Client: How does a nanobody grip a surface where greasy side chains lie among lysines and glutamines, covering the first without stranding the second? The target is coproporphyrinogen III oxidase from Lentisphaera.

Target sequence: MKLFYTLISLLSVQLISAEDAKPSFSEFILGKWEFDIPNAIKEQEKGLKKELPEKLKDQVRAQLEGATVIIKKDEIEVLLIASEKKLKYTVKEVGPNYIKTSITYPLGGVESRTFIYENNLLYIREGNKNYMILKKPTKQ

Starting nanobody: QVQLQESGGGLVQPGGSLRLSCAASGDIDNLFILGWYRQSPGKQRELVATILAFMPISHVYSVKGRFTISRENAKNAWYLQMNSLKPEDTGVYYCHATNVDDDESWGQGTQVTVSS

Computed backbone of the complex, before any changes:
């Protein structure tokens, strides 16, 4: 944590400055994300063990293309073309490339989810099931 | 095969609210697209809102922001919250689902009447 040692003392900086504390994973994931639509489709096909009909793939593209996901400290905001949704989450455990959370839905449901970053993608999953697969926005 | 059952329809005054519920039973693990349609007297059935079953999000069909579809995975149900209702919203509301093979299932419909 870079700010941690800037605030504490110059004496501790020399032992830690070569390994400046990076933000925790819960801070790393903050910000703007987009859906990785090809992998979202592959994830559904993996569970089915067959290819989705092209019409259904088109529906996935139509709903997710152009959508923005903004991850905030305790909230995920999903901005679709015609709507938005906010999902509250509480961090339960922090690892080097993951957090374990509880997500609370507006109608009161609570589900456990792990946010994990691998291969430049952010997965929001439970066990082996990926509910969201996100990528950093392309610059436009 | 999937069975869909609507509930929550009825008579409401203009400006009022209703919450429709769709309960699904049968082969529900293969549902892919969930939705609501409506049919007003003398008109074709029209799409109100849909969501992707695998997403933990709701999709709002922009009836000028007055209607919201939502889903609750644990209950195998999805909902249509209808606010600021107008007489033009009167009609039969159907829940609808498409499975992963593009097979469609329809509920029997629930009447919504907006009248003073």
């Amino acid at each position: 944590m870079k700010l941690f040692y800037t605030l504490i003392s110059l004496l501790s900086v020399q032992l830690i400055s070569a390994e400046d504390a990076k933000p925790s994973f819960s801070e790393f994931i903050l910000g703007k994300w987009e859906f990785d639509i090809p992998n979202a489709i592959k994830e559904q096909e993996k569970g089915l063990k067959k290819e989705l009909p092209e019409k259904l793939k088109d529906q996935v593209r139509a709903q997710l293309e152009g959508a923005t996901v903004i991850i905030k400290k305790d909230e995920i905001e999903v901005l679709l073309i015609a709507s938005e949704k906010k999902l509250k989450y509480t961090v339960k455990e922090v690892g080097p490339n993951y957090i374990k959370t509880s997500i609370t839905y507006p109608l009161g449901g609570v589900e456990s989810r792990t946010f994990i970053y691998e291969n430049n993608l952010l997965y929001i999953r439970e066990g082996n099931k990926n509910y969201m697969i996100l990528k950093k926005p392309t610059k436009q | 095969q999937v069975q869909l059952q609507e509930s929550g329809g009825g008579l409401v005054q203009p400006g009022g609210s209703l919450r429709l519920s769709c309960a699904a039973s049968g082969d529900i693990d293969n549902l892919f697209i969930l939705g609501w349609y409506r049919q007003s007297p003398g008109k074709q059935r029209e799409l109100v809102a849909t969501i992707l079953a695998f997403m933990p999000i709701s999709h709002v069909y922009s009836v000028k922001g007055r209607f919201t579809i939502s889903r609750e995975n644990a209950k195998n149900a999805w909902y249509l919250q209808m606010n600021s209702l107008k007489p033009e919203d009167t009609g039969v509301y159907y829940c609808h689902a498409t499975n992963v093979d593009d097979d469609e299932s329809w509920g029997q419909g629930t009447q919504v009447t907006v009248s003073s």

Consultant: Every structure and effect here is computed, not measured. Numbering is sequential along each chain, not an antibody scheme. Names like Q44 always mean target residues, while binder residues go by position. Each trial alters the template, the best design so far, with paired changes whose individual effects remain uncertain.

Client: The first trial changes CDR2: A to V at position 53, which has no steady contact, and P to R at 56, which rests on L87 and M132. Does that reduce predicted affinity?

Consultant: No, it raises it, and this becomes the template. Valine finds no steady partner. Arginine pairs with E111, lies against Y131 and makes a backbone hydrogen bond to K85, plausibly outweighing repulsion from R113.

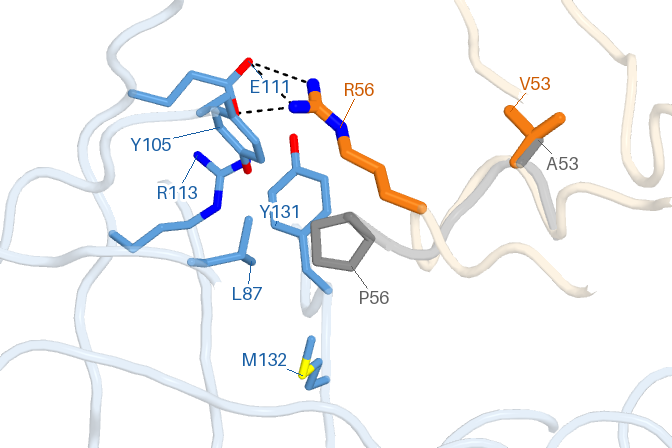
P to R at 56 and A to V at 53, with target E111, R113 and Y131; old side chains are gray, new ones orange, target residues blue. Here and below, any dashes link polar atoms that lie close in one sampled model; only those that persist from model to model count as bonds in the text.

Client: Next, I to V at 57, which contacts F35, L64 and L80, and V to L at 100 in CDR3, which contacts L48. Any predicted penalty?

Consultant: Yes, a large one. Leucine keeps L48, but the binder shifts and valine meets K85 instead, perhaps too short to hold the hydrophobic patch.

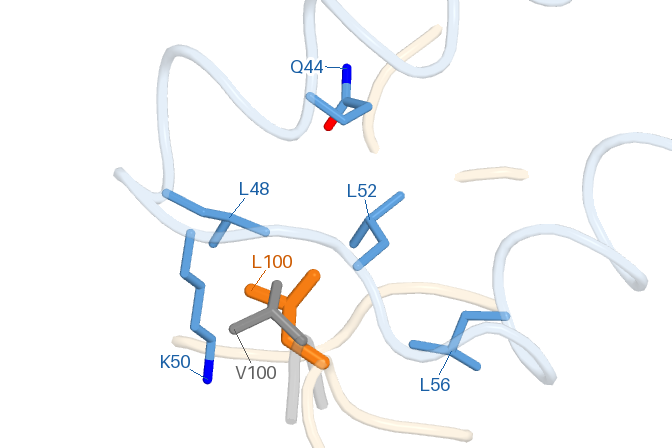
V to L at 100, with target L48 and L52.

Client: With R to L at 56, replacing E111's partner, and D to G at 101, replacing K50's, is the modelled binder less sticky?

Consultant: Yes, much less, and it has no reliable placement. Removing two salt bridges may explain that.

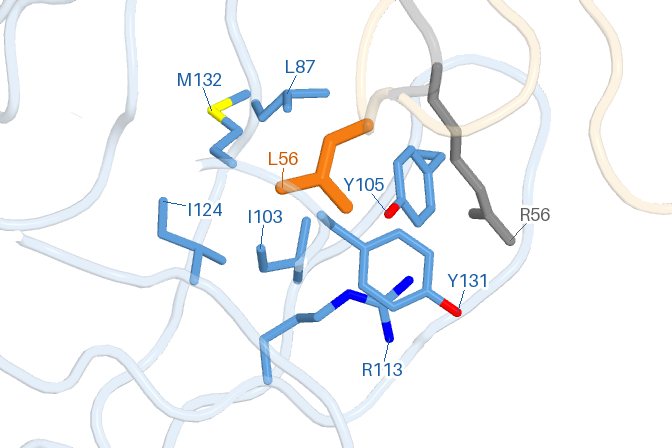
R to L at 56, with target R113 and Y131.

Client: Take S to E at 58, whose backbone bonds to S83, and D to T at 101, K50's partner. Does computed affinity fall?

Consultant: No, it stays about level, so the template stands. The binder shifts, glutamate has no steady contact, and threonine only grazes K50, P53 and L56. That salt bridge looks dispensable.

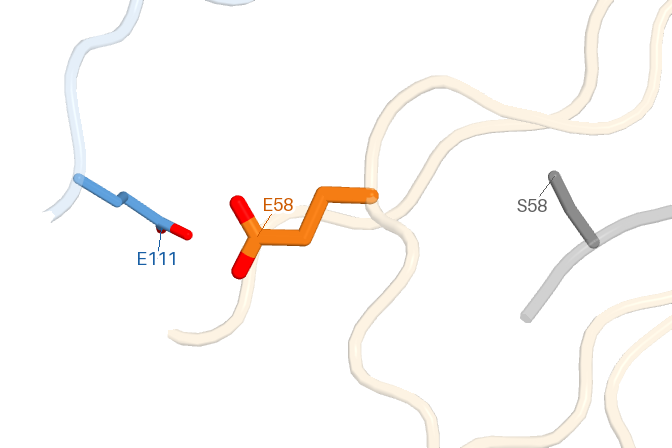
S to E at 58, with target E111, the old binder overlaid on the new pose.

Client: Any modelled penalty from F to I at 54, which lies against Q44, and N to K at 99, which brushes L56?

Consultant: Yes, a heavy one, with no dependable pose. Isoleucine may miss the ring's broad contact, or lysine may dislike this lysine-rich region.

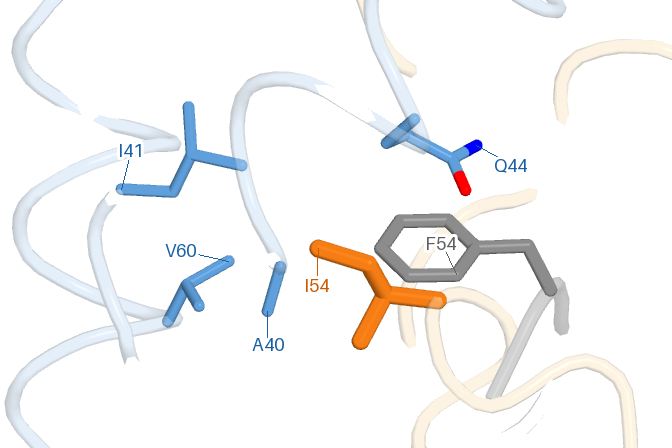
F to I at 54, with target Q44 and V60.

Client: Try F to T at 54, on Q44, and H to D at 59, which hydrogen-bonds to Q63 and touches L80. Less sticky in the prediction?

Consultant: Yes, far less. Threonine scarcely reaches Q44, aspartate only skims K85 and L107, and the shifted binder loses position 57's hold on L64 and L80. Both replacements probably cover too little.

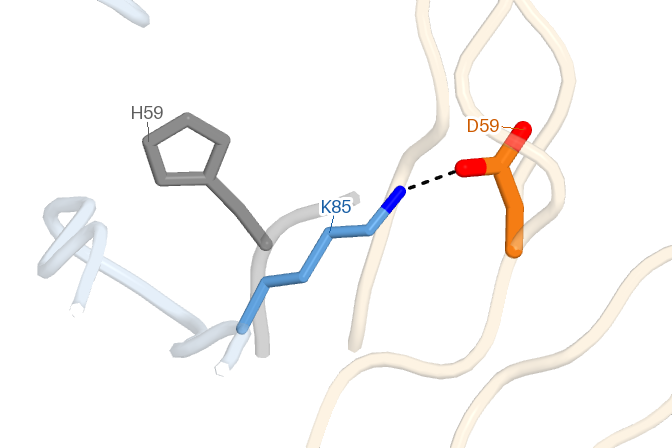
H to D at 59, with target K85, the old binder overlaid on the new pose.

Client: Is predicted affinity reduced by I to S at 33 in CDR1, which contacts Q59, and R to K at 56, which contacts E111 and Y131?

Consultant: Yes, plainly. The binder moves, serine hardly touches Q59, and lysine keeps only Y131. Positive charge alone apparently cannot reproduce arginine's contacts.

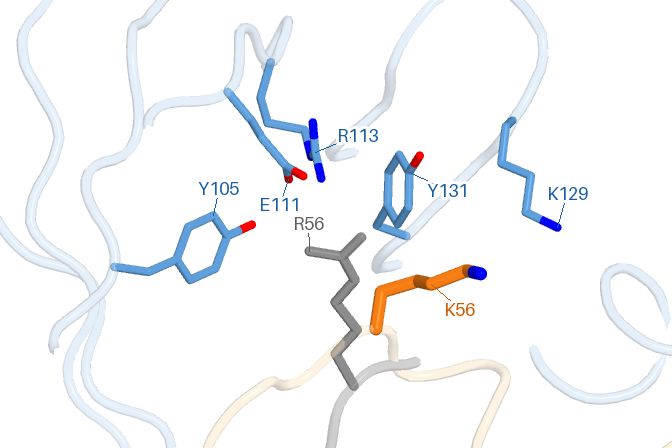
R to K at 56, with target E111 and Y131.

Client: Any computed penalty from S to Q at 58, beside S83, and D to R at 102, which pairs with K55 and touches P53 and L56?

Consultant: Yes, a large one, and the pose is uncertain. Arginine facing K55 could be repelled.

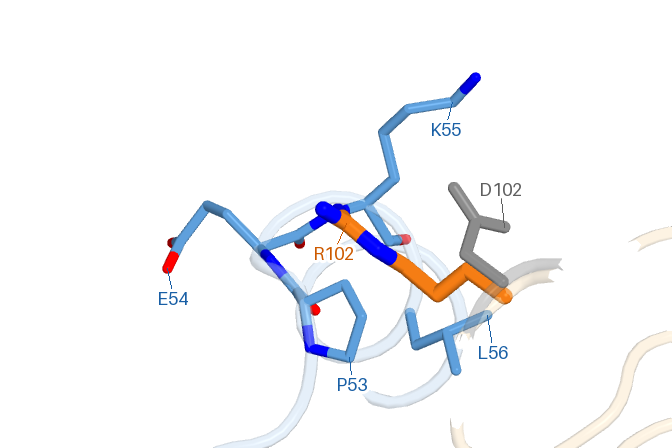
D to R at 102, with target P53, K55 and L56, the variant overlaid on the earlier pose.

Client: What about F to V at 54, on Q44, with D to L at 102, on K55? Is predicted stickiness lower?

Consultant: Yes, much lower, without a trustworthy pose. Losing both the ring and the salt bridge could be responsible.

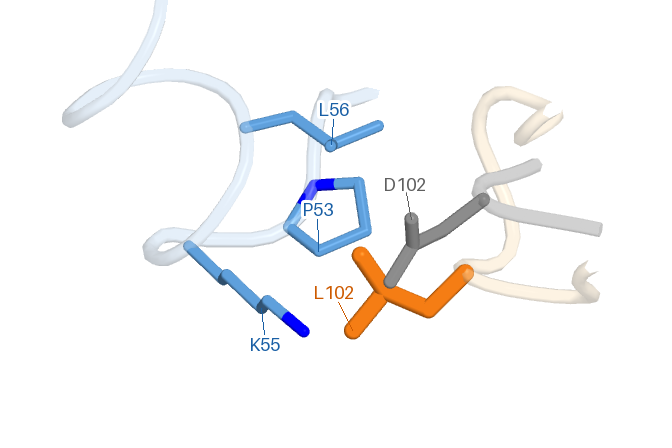
D to L at 102, with target P53, K55 and L56.

Client: Does modelled affinity drop with F to M at 54, on Q44, and I to V at 57, on F35, L64 and L80?

Consultant: Yes, it drops. Both keep their partners, so the contacts don't explain it. Slimmer side chains may fit less snugly.

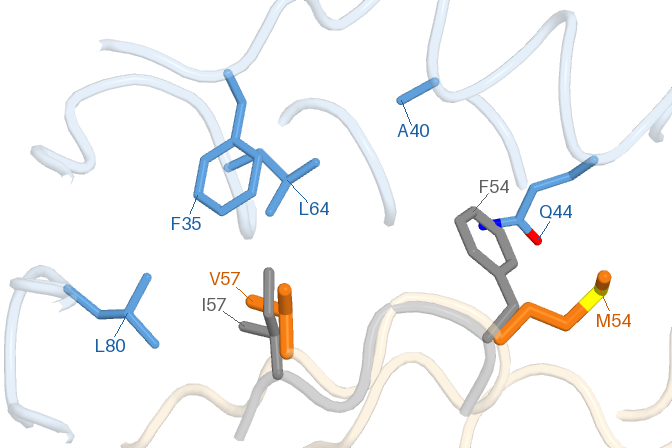
F to M at 54 and I to V at 57, with target F35, Q44 and L64.

Client: Any predicted cost from T to Y at 50, which hydrogen-bonds to Q63, and R to L at 56, E111's partner?

Consultant: Yes, a steep one, with no convincing placement. Tyrosine may crowd Q63, and leucine offers none of arginine's polar chemistry.

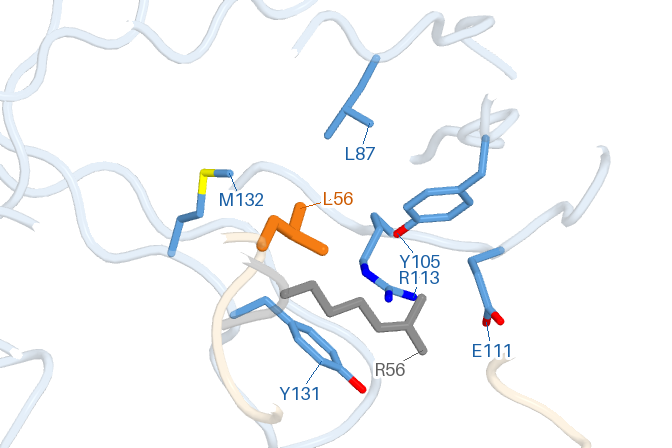
R to L at 56, with target E111, R113 and Y131.

Client: Consider F to L at 32, which spans Q44, L52, L56 and V60, and D to A at 101, K50's partner. Is the modelled binder less sticky?

Consultant: Yes, far less, and its pose is unreliable. Since threonine is tolerated at 101, suspicion falls on the lost ring.

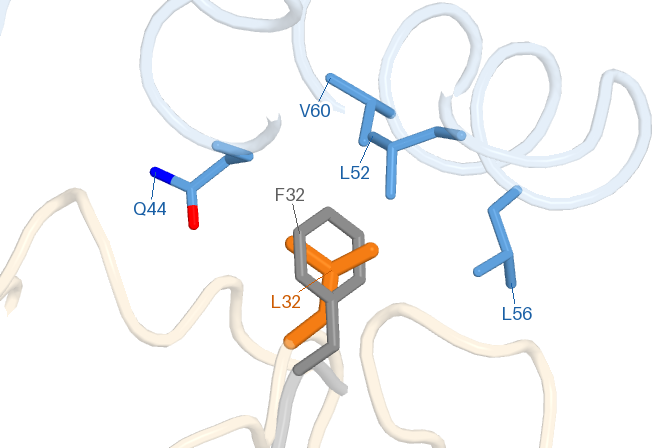
F to L at 32, with target Q44, L52, L56 and V60.

Client: Does computed affinity decline with F to Y at 32, in that same cluster, and D to E at 102, opposite K55?

Consultant: Yes, sharply, leaving no credible pose. The hydroxyl may suit those greasy neighbours poorly, or glutamate may be too long.

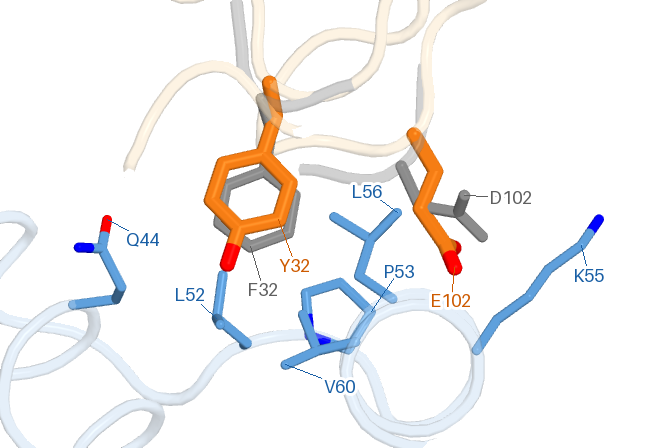
F to Y at 32 and D to E at 102, with target L52, K55 and V60.

Client: Any modelled penalty from N to R at 99, which brushes L56, and D to A at 102, K55's partner?

Consultant: Yes, a penalty. Arginine still just brushes L56, alanine keeps P53 and L56, and the bridges to both K55 and K50 disappear. The loop may be too positive for these lysines.

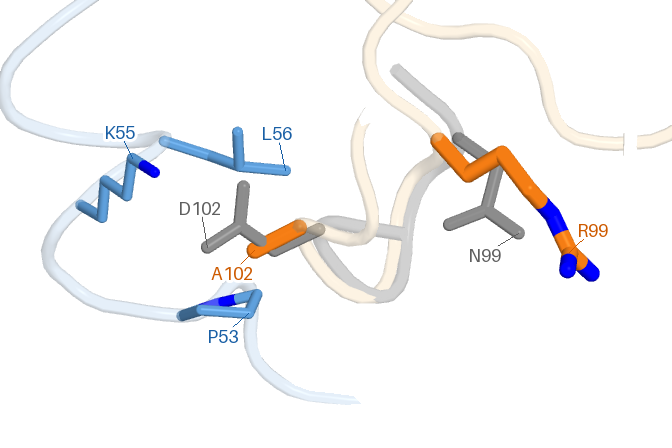
N to R at 99 and D to A at 102, with target K55 and L56.

Client: With M to L at 55, which touches F35, A40 and L64, and S to G at 58, backbone-bonded to S83, does predicted stickiness fall?

Consultant: No, it rises, giving a new template. Leucine contacts F35, L64 and M132, glycine skims L80 and S83, and position 57 moves onto V78 and K85. Glycine's flexibility may let the loop settle.

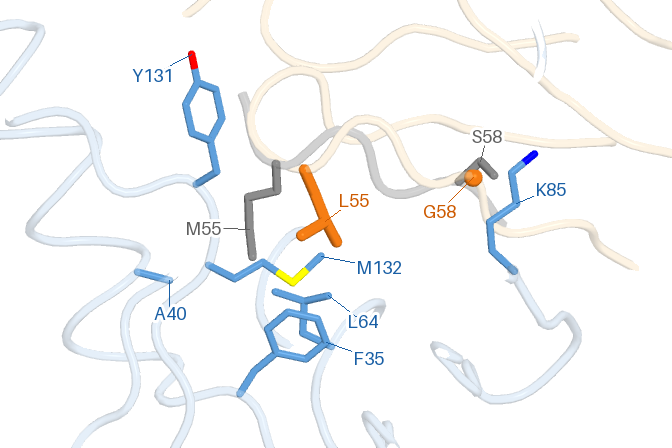
M to L at 55 and S to G at 58, with target F35, L64 and M132.

Client: Is predicted affinity reduced by I to L at 57, now on V78, K85 and L87, and D to A at 102, now on P53, K55 and L56?

Consultant: No, it is raised, and both carry forward. Leucine meets V78 and M132 and makes a backbone bond to K85. Alanine keeps all three neighbours, and this template's aspartate has no salt bridge to lose. The binder shifts, bringing framework position 47 onto I81 and A82, which may help.

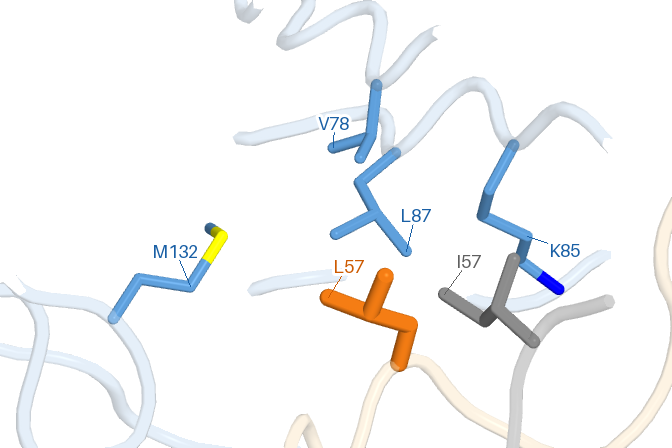
I to L at 57, with target V78, K85 and M132, the old binder overlaid on the new pose.

Client: Any computed penalty from V to Q at 100, on L48, and D to Y at 101, paired with K50?

Consultant: None, and no bonus either, so the template stays. Glutamine grazes L48 and tyrosine grazes P53, while position 32 gains L48 and L52, perhaps compensating.

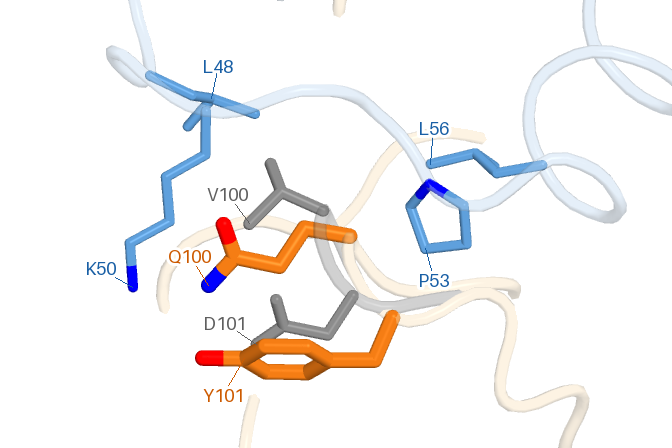
V to Q at 100 and D to Y at 101, with target L48, K50 and P53.

Client: Take R to Y at 56, now hydrogen-bonded to Y131 and by backbone to R113, and T to S at 98, bonded to Q59. Less sticky in the model?

Consultant: Yes, less sticky. Serine keeps its bond, while tyrosine lies against Y131 without either hydrogen bond, making it the likelier cause.

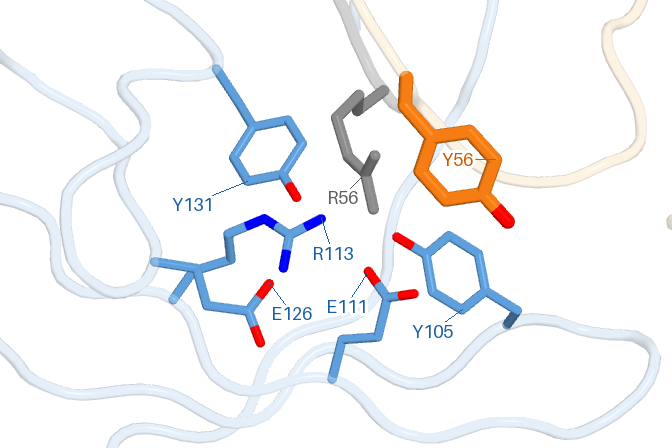
R to Y at 56, with target R113 and Y131.

Client: Which design comes out best?

Consultant: The template with V at 53, L at 55, R at 56, L at 57, G at 58 and A at 102. It is predicted to bind far better than the start, with a confidently modelled interface.

Final sequence: QVQLQESGGGLVQPGGSLRLSCAASGDIDNLFILGWYRQSPGKQRELVATILVFLRLGHVYSVKGRFTISRENAKNAWYLQMNSLKPEDTGVYYCHATNVDADESWGQGTQVTVSS

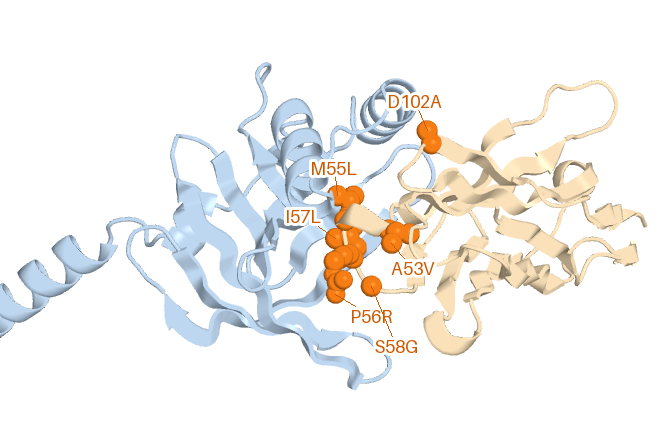
The final complex, target pale blue and binder pale orange, with changed side chains as orange spheres.

Client: So what does this target want?

Consultant: The predictions favor phenylalanines at 32 and 54 against the helical face around Q44 and V60, and leucines at 55 and 57 over F35, L80, V78 and M132. They favor arginine at 56, hydrogen-bonding beside Y131, and glycine at 58 next to a framework stretch that bonds along S83 to K85. Position 101 can do without its charge, and 102 accepts alanine.

Allowing for the paired changes, they disfavor replacing either phenylalanine or the arginine, shortening 57 to valine, enlarging 102, and adding positive charge at 99 near the target's lysines.